Client: Which surface of FtcR, a flagellar transcriptional regulator from Hyphomicrobiales, does this minibinder cover?

The target sequence is REGSEPEIDGEPLPLPRRERRILEYLASNRGRRVTKTQVFNAIYGIFDEEVEENVVESHISKLRKKLREKLGHDPIDSKRFLGYRLVF

The starting binder is SYEELLARLDAIPFTREILRAYLEGLAILDPGEGQGISDEEIRARWARRYPPITPEAGELFRLMLEIRRAQ

In silico complex, binder last:
Amino acid sequence: REGSEPEIDGEPLPLPRRERRILEYLASNRGRRVTKTQVFNAIYGIFDEEVEENVVESHISKLRKKLREKLGHDPIDSKRFLGYRLVF
Amino acid sequence: SYEELLARLDAIPFTREILRAYLEGLAILDPGEGQGISDEEIRARWARRYPPITPEAGELFRLMLEIRRAQ
């Protein structure tokens, strides 16, 4: 039956701007753990003073779900209080 | 334009293999030190780290370079 081999090219993976920027930051630090504060500072500027750091957790939750659907596993390793690391 | 480049990226069928290539490309294009490296050096890093490169991965990598420059 068709559709189970190379003919299935996969589906597009459009990422919202914040999710894309987080993925870029994690990838540029591949193998190193970065804290929630570091992620926040990498993608939010001083003009985003009303944004709480915890929004990073929400963005990462959405990002890991999308990546897991494509990879078959969650490539973002998280440790409470220690941060995030991209592993693939 | 930048928006056109992002639209091209968003339209690419992301198989598992293309997603892996995308993640590897991100690690290569943003070295973390913030140093501006030449296109030739970036291309050499790609060729050294991920040979053989499928045509699809090569096209993805070229698009990623264009997007980086449009930012």

Consultant: It covers a largely hydrophobic patch of helices and loops, bordered by charged side chains. All structures and binding effects here are computed, not measured in a laboratory.

Client: What does L23Y+L26H do in the binder? Both leucines touch target Leu23; the first also meets target Phe88, the second Glu24 and Ala27.

Consultant: It is predicted to impair binding severely, so the starting design remains the current lead. No reliable pose emerges; bulkier, more polar rings may fit this patch poorly.

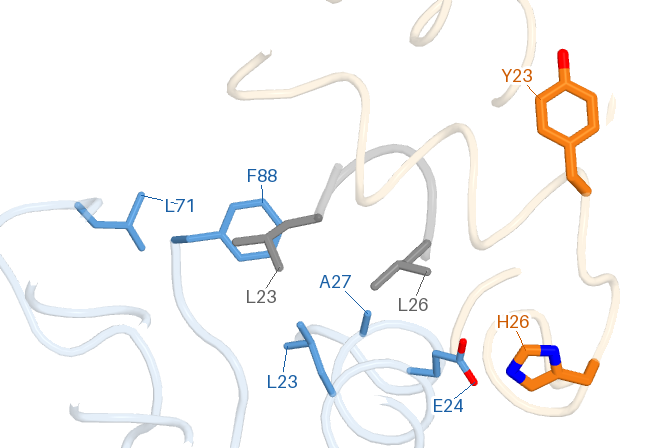
L23Y+L26H overlaid on the earlier pose, old side chains gray, new ones orange, and target Leu23, Ala27 and Phe88 blue. In every panel, a dashed line is a polar contact in that particular model; a bond that most other predictions lack is treated as absent in the text.

Client: And A27V+D30G? Binder Ala27 grazes target Ala27 and Arg30, while Asp30 rests on target Ser28.

Consultant: Predicted affinity is higher, making this the current lead. Val27 packs against target Ala27, Arg30 and Phe88, while Gly30 hardly reaches Ser28. Valine plausibly fills spare hydrophobic space, though either replacement could contribute.

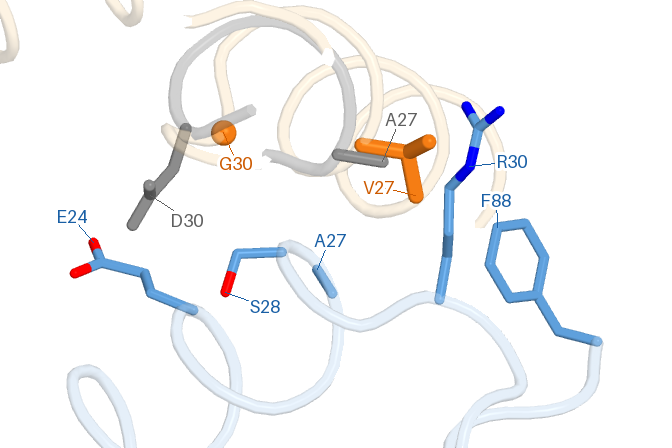
A27V+D30G beside target Ala27, Ser28, Arg30 and Phe88.

Client: What about E3D+D10E+F14M? Glu3 has no stable contact, Asp10 touches target Pro14, and Phe14 meets target Leu13 while hydrogen-bonding through its backbone to Glu11 and Lys70.

Consultant: Predicted affinity is lower. Glu10 only skims the target, and Met14 lacks the Lys70 bond; either loss might matter.

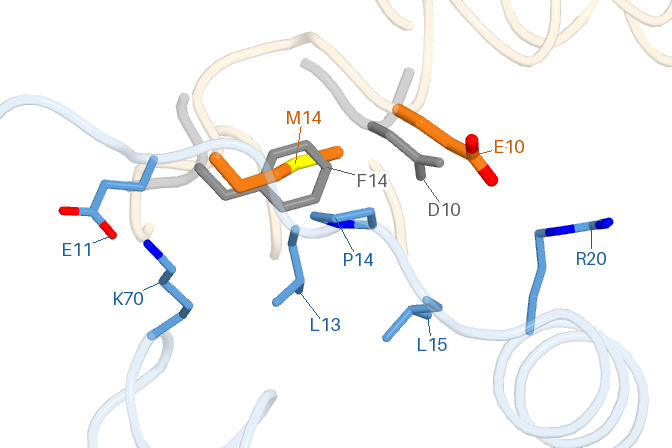
D10E+F14M near target Glu11, Leu13, Pro14 and Lys70.

Client: E3D+L6A? Glu3 lacks a steady partner; Leu6 leans on target Arg20.

Consultant: This pair is predicted to impair binding. Ala6 loses that contact, Asp3 brushes target Arg17, and binder Arg16 gains a backbone hydrogen bond to target Asp9. The lost packing may go uncompensated here.

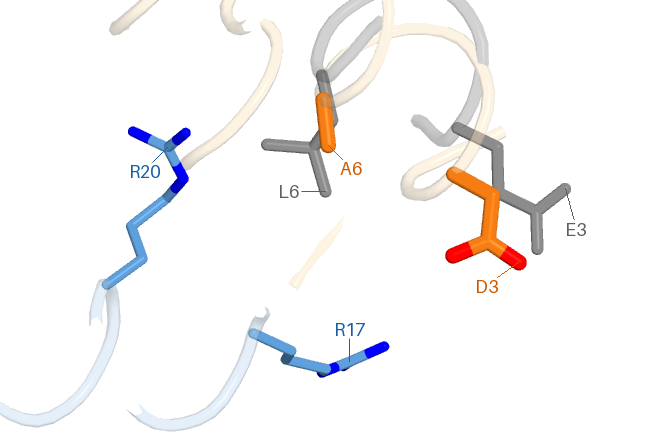
E3D+L6A with target Arg17 and Arg20.

Client: How does D10I+V27I fare? Asp10 contacts target Pro14; Val27 contacts target Ala27, Arg30 and Phe88.

Consultant: Predicted affinity is much lower, and the binder's placement is uncertain. Removing an acid near target Arg20, or crowding position 27, could be responsible.

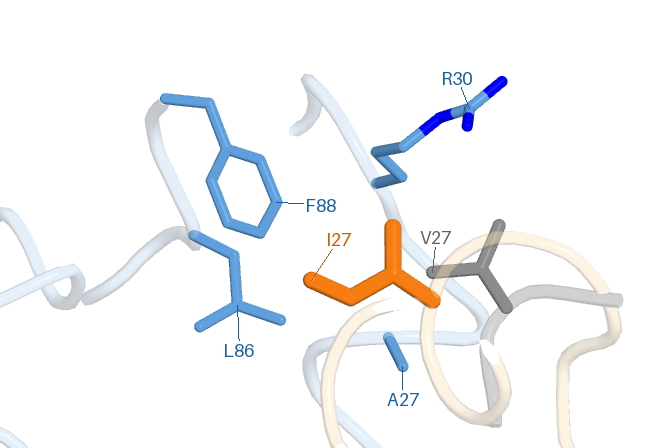
V27I beside target Ala27, Arg30 and Phe88.

Client: And R20L+L26R? Binder Arg20 grazes target Phe88; Leu26 lies against target Leu23, Glu24 and Ala27.

Consultant: They are predicted to impair binding greatly. With no dependable pose, one possible cause is forcing arginine's charge against hydrophobic side chains.

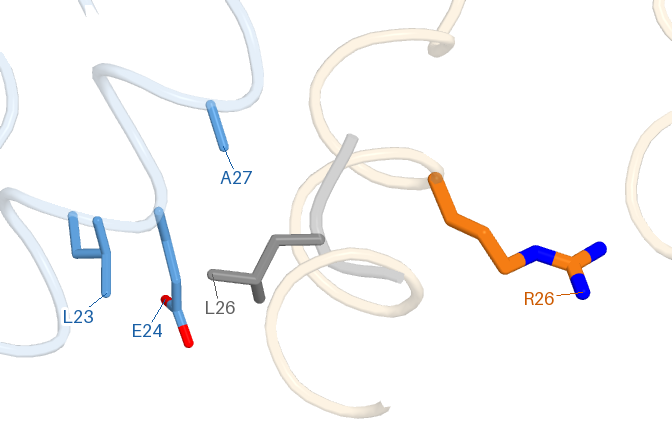
L26R overlaid on the earlier pose, with target Leu23, Glu24 and Ala27.

Client: What of F14M+P31Q? Phe14 engages target Glu11, Leu13 and Lys70; Pro31 sits on target Ser28.

Consultant: This variant is predicted to improve binding and becomes the current lead. Met14, still hydrophobic, keeps the packing and both backbone bonds. Gln31 skims target Ala27, Ser28 and Arg30, and binder Leu26 loses target Ala27. These contacts don't explain the gain.

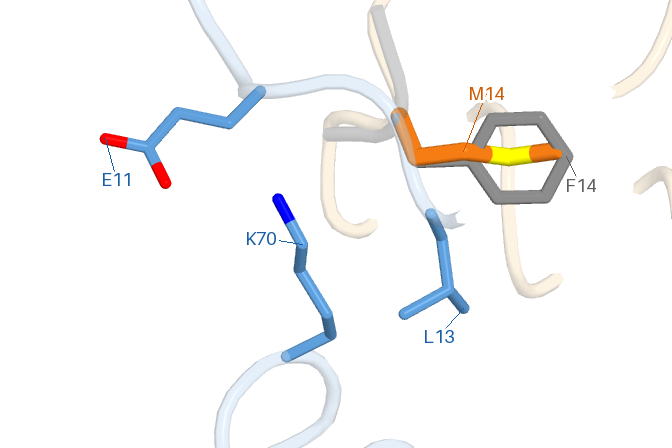
F14M with target Glu11, Leu13 and Lys70.

Client: E3D+D10E+L23I? Glu3 is unengaged, Asp10 touches target Pro14 and salt-bridges target Arg20, and binder Leu23 meets target Leu23 and Phe88.

Consultant: Predicted affinity is lower. Glu10 keeps only the salt bridge, and Ile23 only Phe88. Binder Tyr22 and Leu26 gain packing, but Met14 loses its bond to target Glu11 and Val27 loses Phe88, suggesting a less favorable fit.

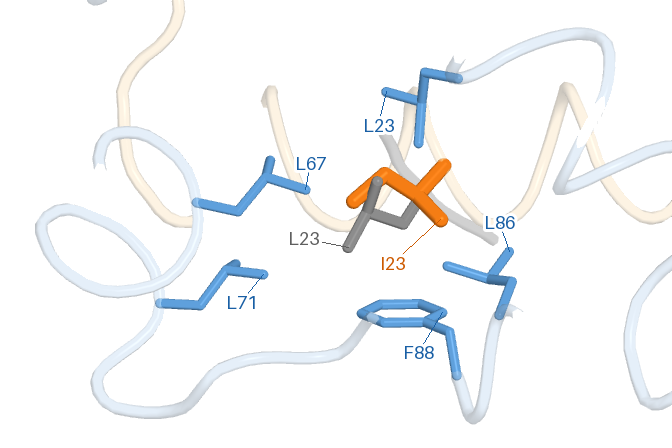
L23I near target Leu23 and Phe88.

Client: How about L19V+R20W+L26R? Leu19 nestles among target Leu13, Leu67, Lys70 and Leu71; Arg20 brushes target His73 and Phe88; Leu26 touches target Leu23.

Consultant: Predicted affinity is far lower, without a trustworthy pose. Valine may underfill the leucine cluster, and arginine may again be misplaced at 26.

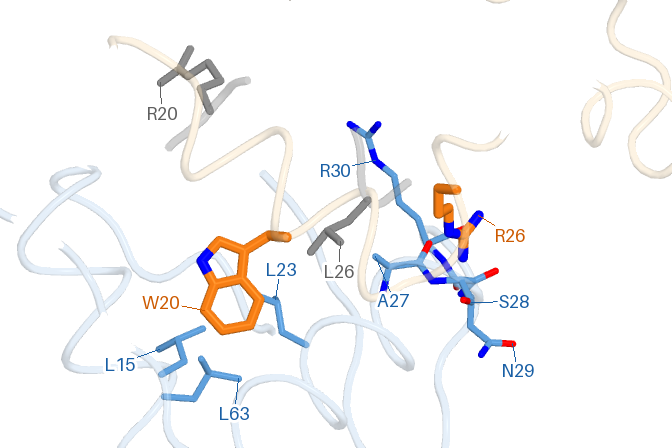
R20W+L26R overlaid on the earlier pose, with target Leu23, Ala27 and Arg30.

Client: And R16Y+L26I? Arg16 rests on target Leu71, Leu26 on target Leu23.

Consultant: The pair is predicted to impair binding sharply. No clear arrangement emerges; perhaps a rigid ring cannot substitute for flexible arginine, or isoleucine branches awkwardly.

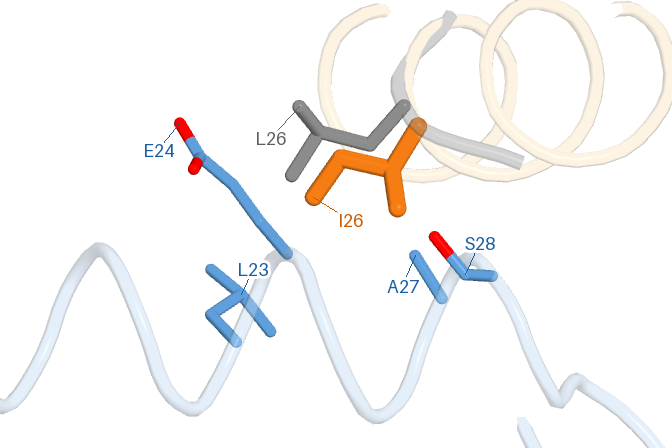
L26I overlaid on the earlier pose, with target Leu23, Glu24 and Ala27.

Client: T15L+L23A+L26F? Thr15 grazes target Gly10; both leucines meet target Leu23, the first also Phe88.

Consultant: Predicted affinity is much lower, and the pose is unresolved. Alanine could leave a hollow while phenylalanine crowds the next helical turn.

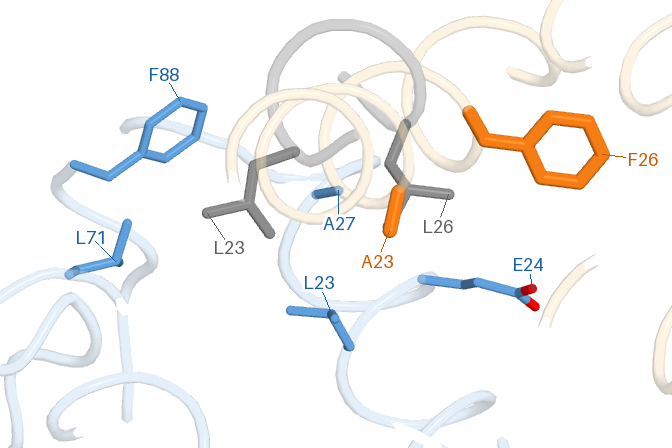
L23A+L26F overlaid on the earlier pose, with target Leu23, Ala27 and Phe88.

Client: What does L19D+R20L do? Leu19 occupies the target's leucine cluster; Arg20 skims target His73 and Phe88.

Consultant: It is predicted to impair binding severely, leaving no reliable pose. Burying aspartate's charge among leucines is probably costly.

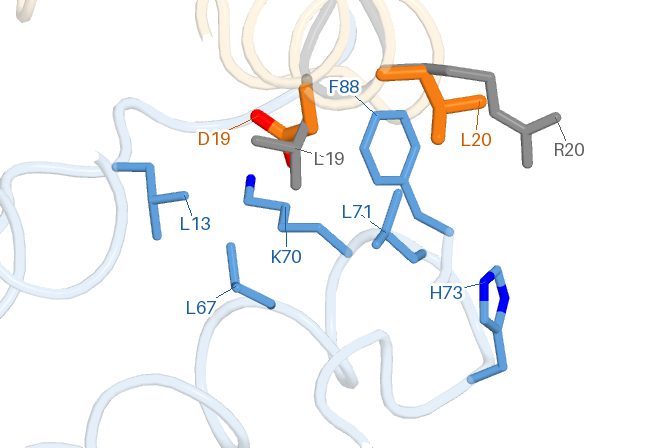
L19D+R20L overlaid on the earlier pose, with target Leu13, Leu67, Leu71 and Phe88.

Client: And E3D+L6A+L23I? Glu3 is unengaged, Leu6 touches target Arg20, and binder Leu23 meets target Leu23 and Phe88.

Consultant: Predicted affinity is essentially unchanged, so the current lead stays. Ala6 hardly reaches Arg20, Ile23 retains only Phe88, and binder Glu24 and Val27 lose Phe88. New contacts may compensate: Tyr2 meets target Arg17, while Asp10 and Met14 hydrogen-bond to the target backbone at Leu15 and Gly10, respectively.

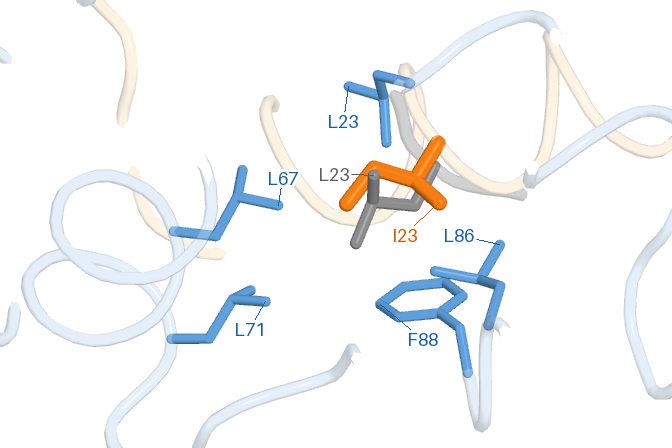
L23I beside target Leu23, Leu71 and Phe88.

Client: E24R+L26I+V27A? Binder Glu24 salt-bridges target Arg30 and touches Phe88; Leu26 meets target Leu23; Val27 meets target Ala27, Arg30 and Phe88.

Consultant: Predicted affinity is far lower. Ile26 packs against target Leu23, Glu24 and Ala27, but the new alanine keeps only Arg30. Arg24, still touching Phe88, brings positive charge near Arg30. Repulsion and lost packing are plausible causes.

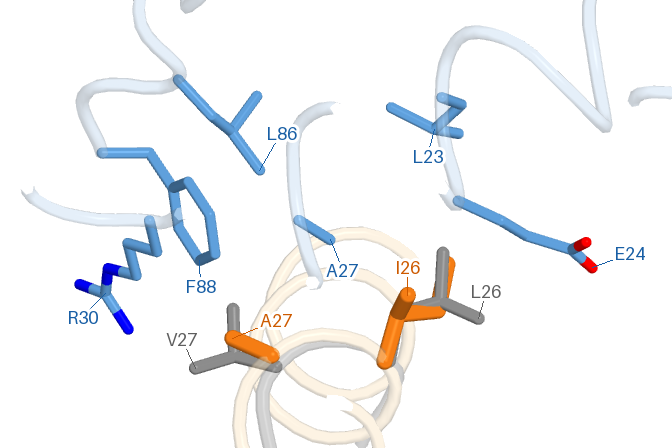
L26I+V27A with target Leu23, Ala27, Arg30 and Phe88.

Client: What about V27F+R49E? Val27 has those same three partners, and Arg49 lies near the like-charged target Arg30.

Consultant: This is predicted to impair binding. Glu49 makes no lasting contact, Phe27 misses Phe88, and Leu6 loses target Arg20, although Leu26 regains target Ala27. The ring may be too bulky.

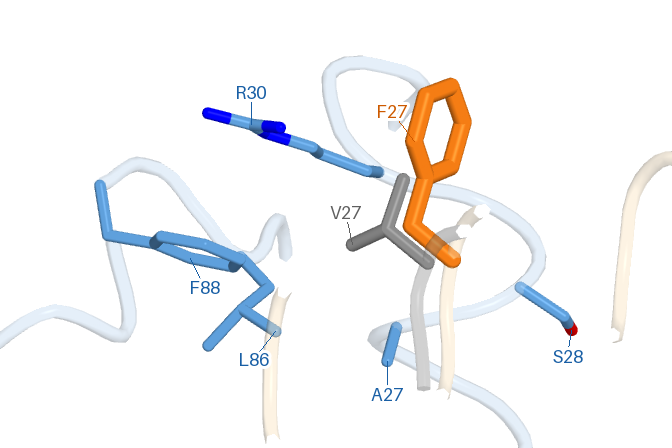
V27F near target Ala27, Arg30 and Phe88.

Client: M14N+T15Y+Q31N? Met14 engages target Glu11, Leu13 and Lys70; Thr15 brushes target Gly10; Gln31 skims target Ala27, Ser28 and Arg30.

Consultant: Predicted affinity is much lower, with no convincing placement. Short, polar asparagine may cover Leu13 poorly, or tyrosine may disturb the loop.

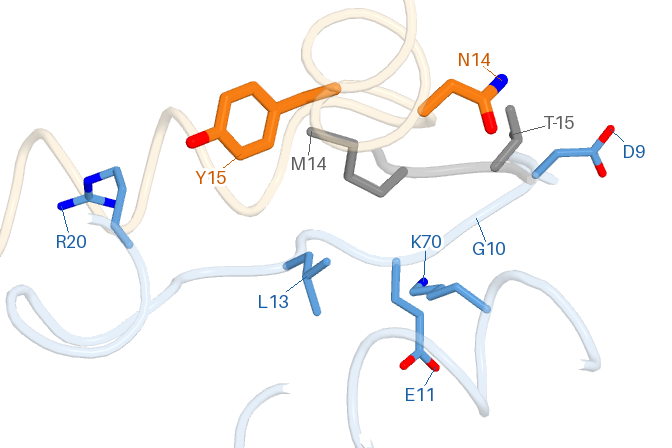
M14N+T15Y overlaid on the earlier pose, with target Gly10, Glu11 and Leu13.

Client: And L6A+I18Q+I37V? Leu6 leans on target Arg20; neither isoleucine steadily touches the target.

Consultant: Predicted affinity is higher, and this becomes the current lead. None of the new residues holds a target contact, but binder Tyr2 packs against target Arg17, Glu3 salt-bridges it, and Asp10 hydrogen-bonds to target Leu15's backbone. The first helix may settle differently. L6A cannot take sole credit, since earlier variants containing it bring no gain.

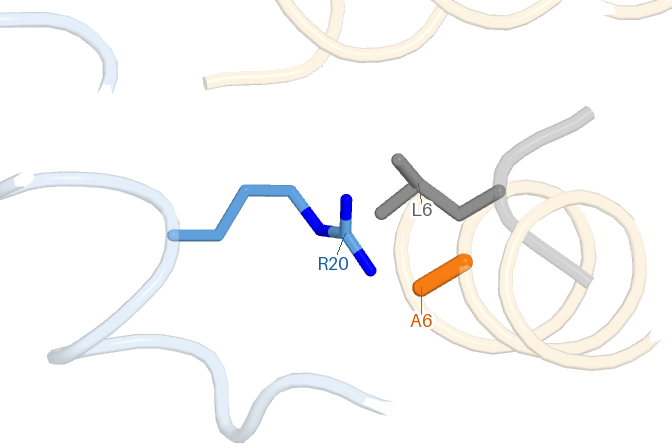
L6A beside target Arg20.

Client: How does R16W+A70H fare? Arg16 hydrogen-bonds to target Lys70's backbone and rests on Leu71; Ala70 has no steady partner.

Consultant: It is predicted to impair binding greatly. The pose is uncertain, but tryptophan may be unable to match arginine's reach and hydrogen bonding.

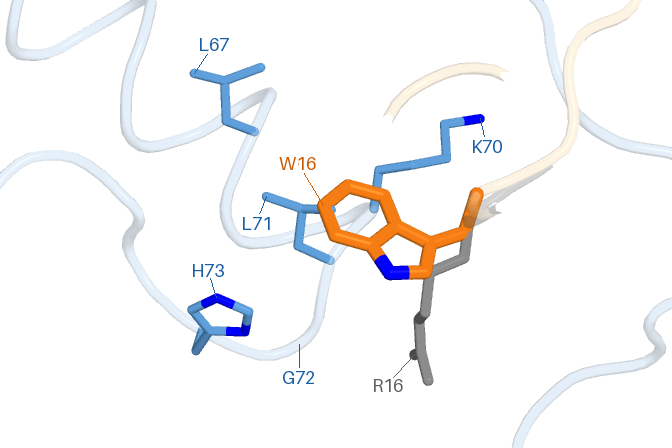
R16W overlaid on the earlier pose, with target Lys70 and Leu71.

Client: Which design comes out best overall?

Consultant: The one carrying L6A+F14M+I18Q+A27V+D30G+P31Q+I37V, with a confidently modelled interface and far higher predicted affinity than the start.

Its sequence is SYEELAARLDAIPMTREQLRAYLEGLVILGQGEGQGVSDEEIRARWARRYPPITPEAGELFRLMLEIRRAQ

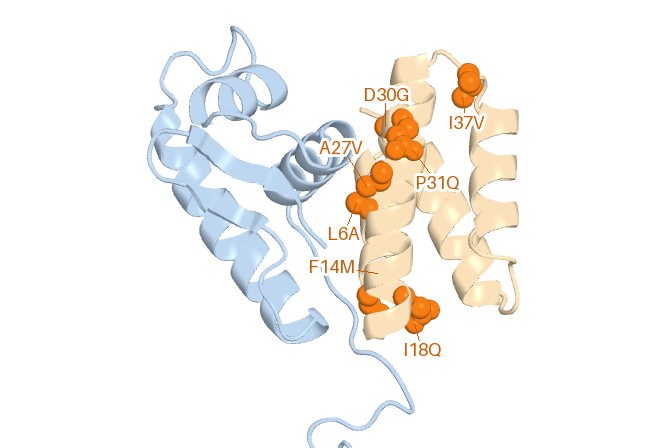
The final complex, target pale blue and binder pale orange, with replaced side chains as orange spheres.

Client: So what does this target want from a binder?

Consultant: The predictions favor a medium-sized aliphatic face on the binder's second helix: Leu19 in the target's leucine cluster, then Leu23, Leu26 and Val27 across target Leu23, Ala27 and Phe88. Alongside, they favor a hydrophobic residue at 14 with its backbone bonded to target Glu11, and Arg16 reaching target Lys70. Around the rim, binder Glu3, Asp10 and Arg68 pair with target Arg17, Arg20 and Glu24, respectively.

They disfavor charge at 19 or 26, aromatic rings at 16, 23, 26 or 27, and positive charge facing target Arg30. Every variant replacing Leu26 has much lower predicted affinity, but replacements always come in groups, so each positional preference remains an inference.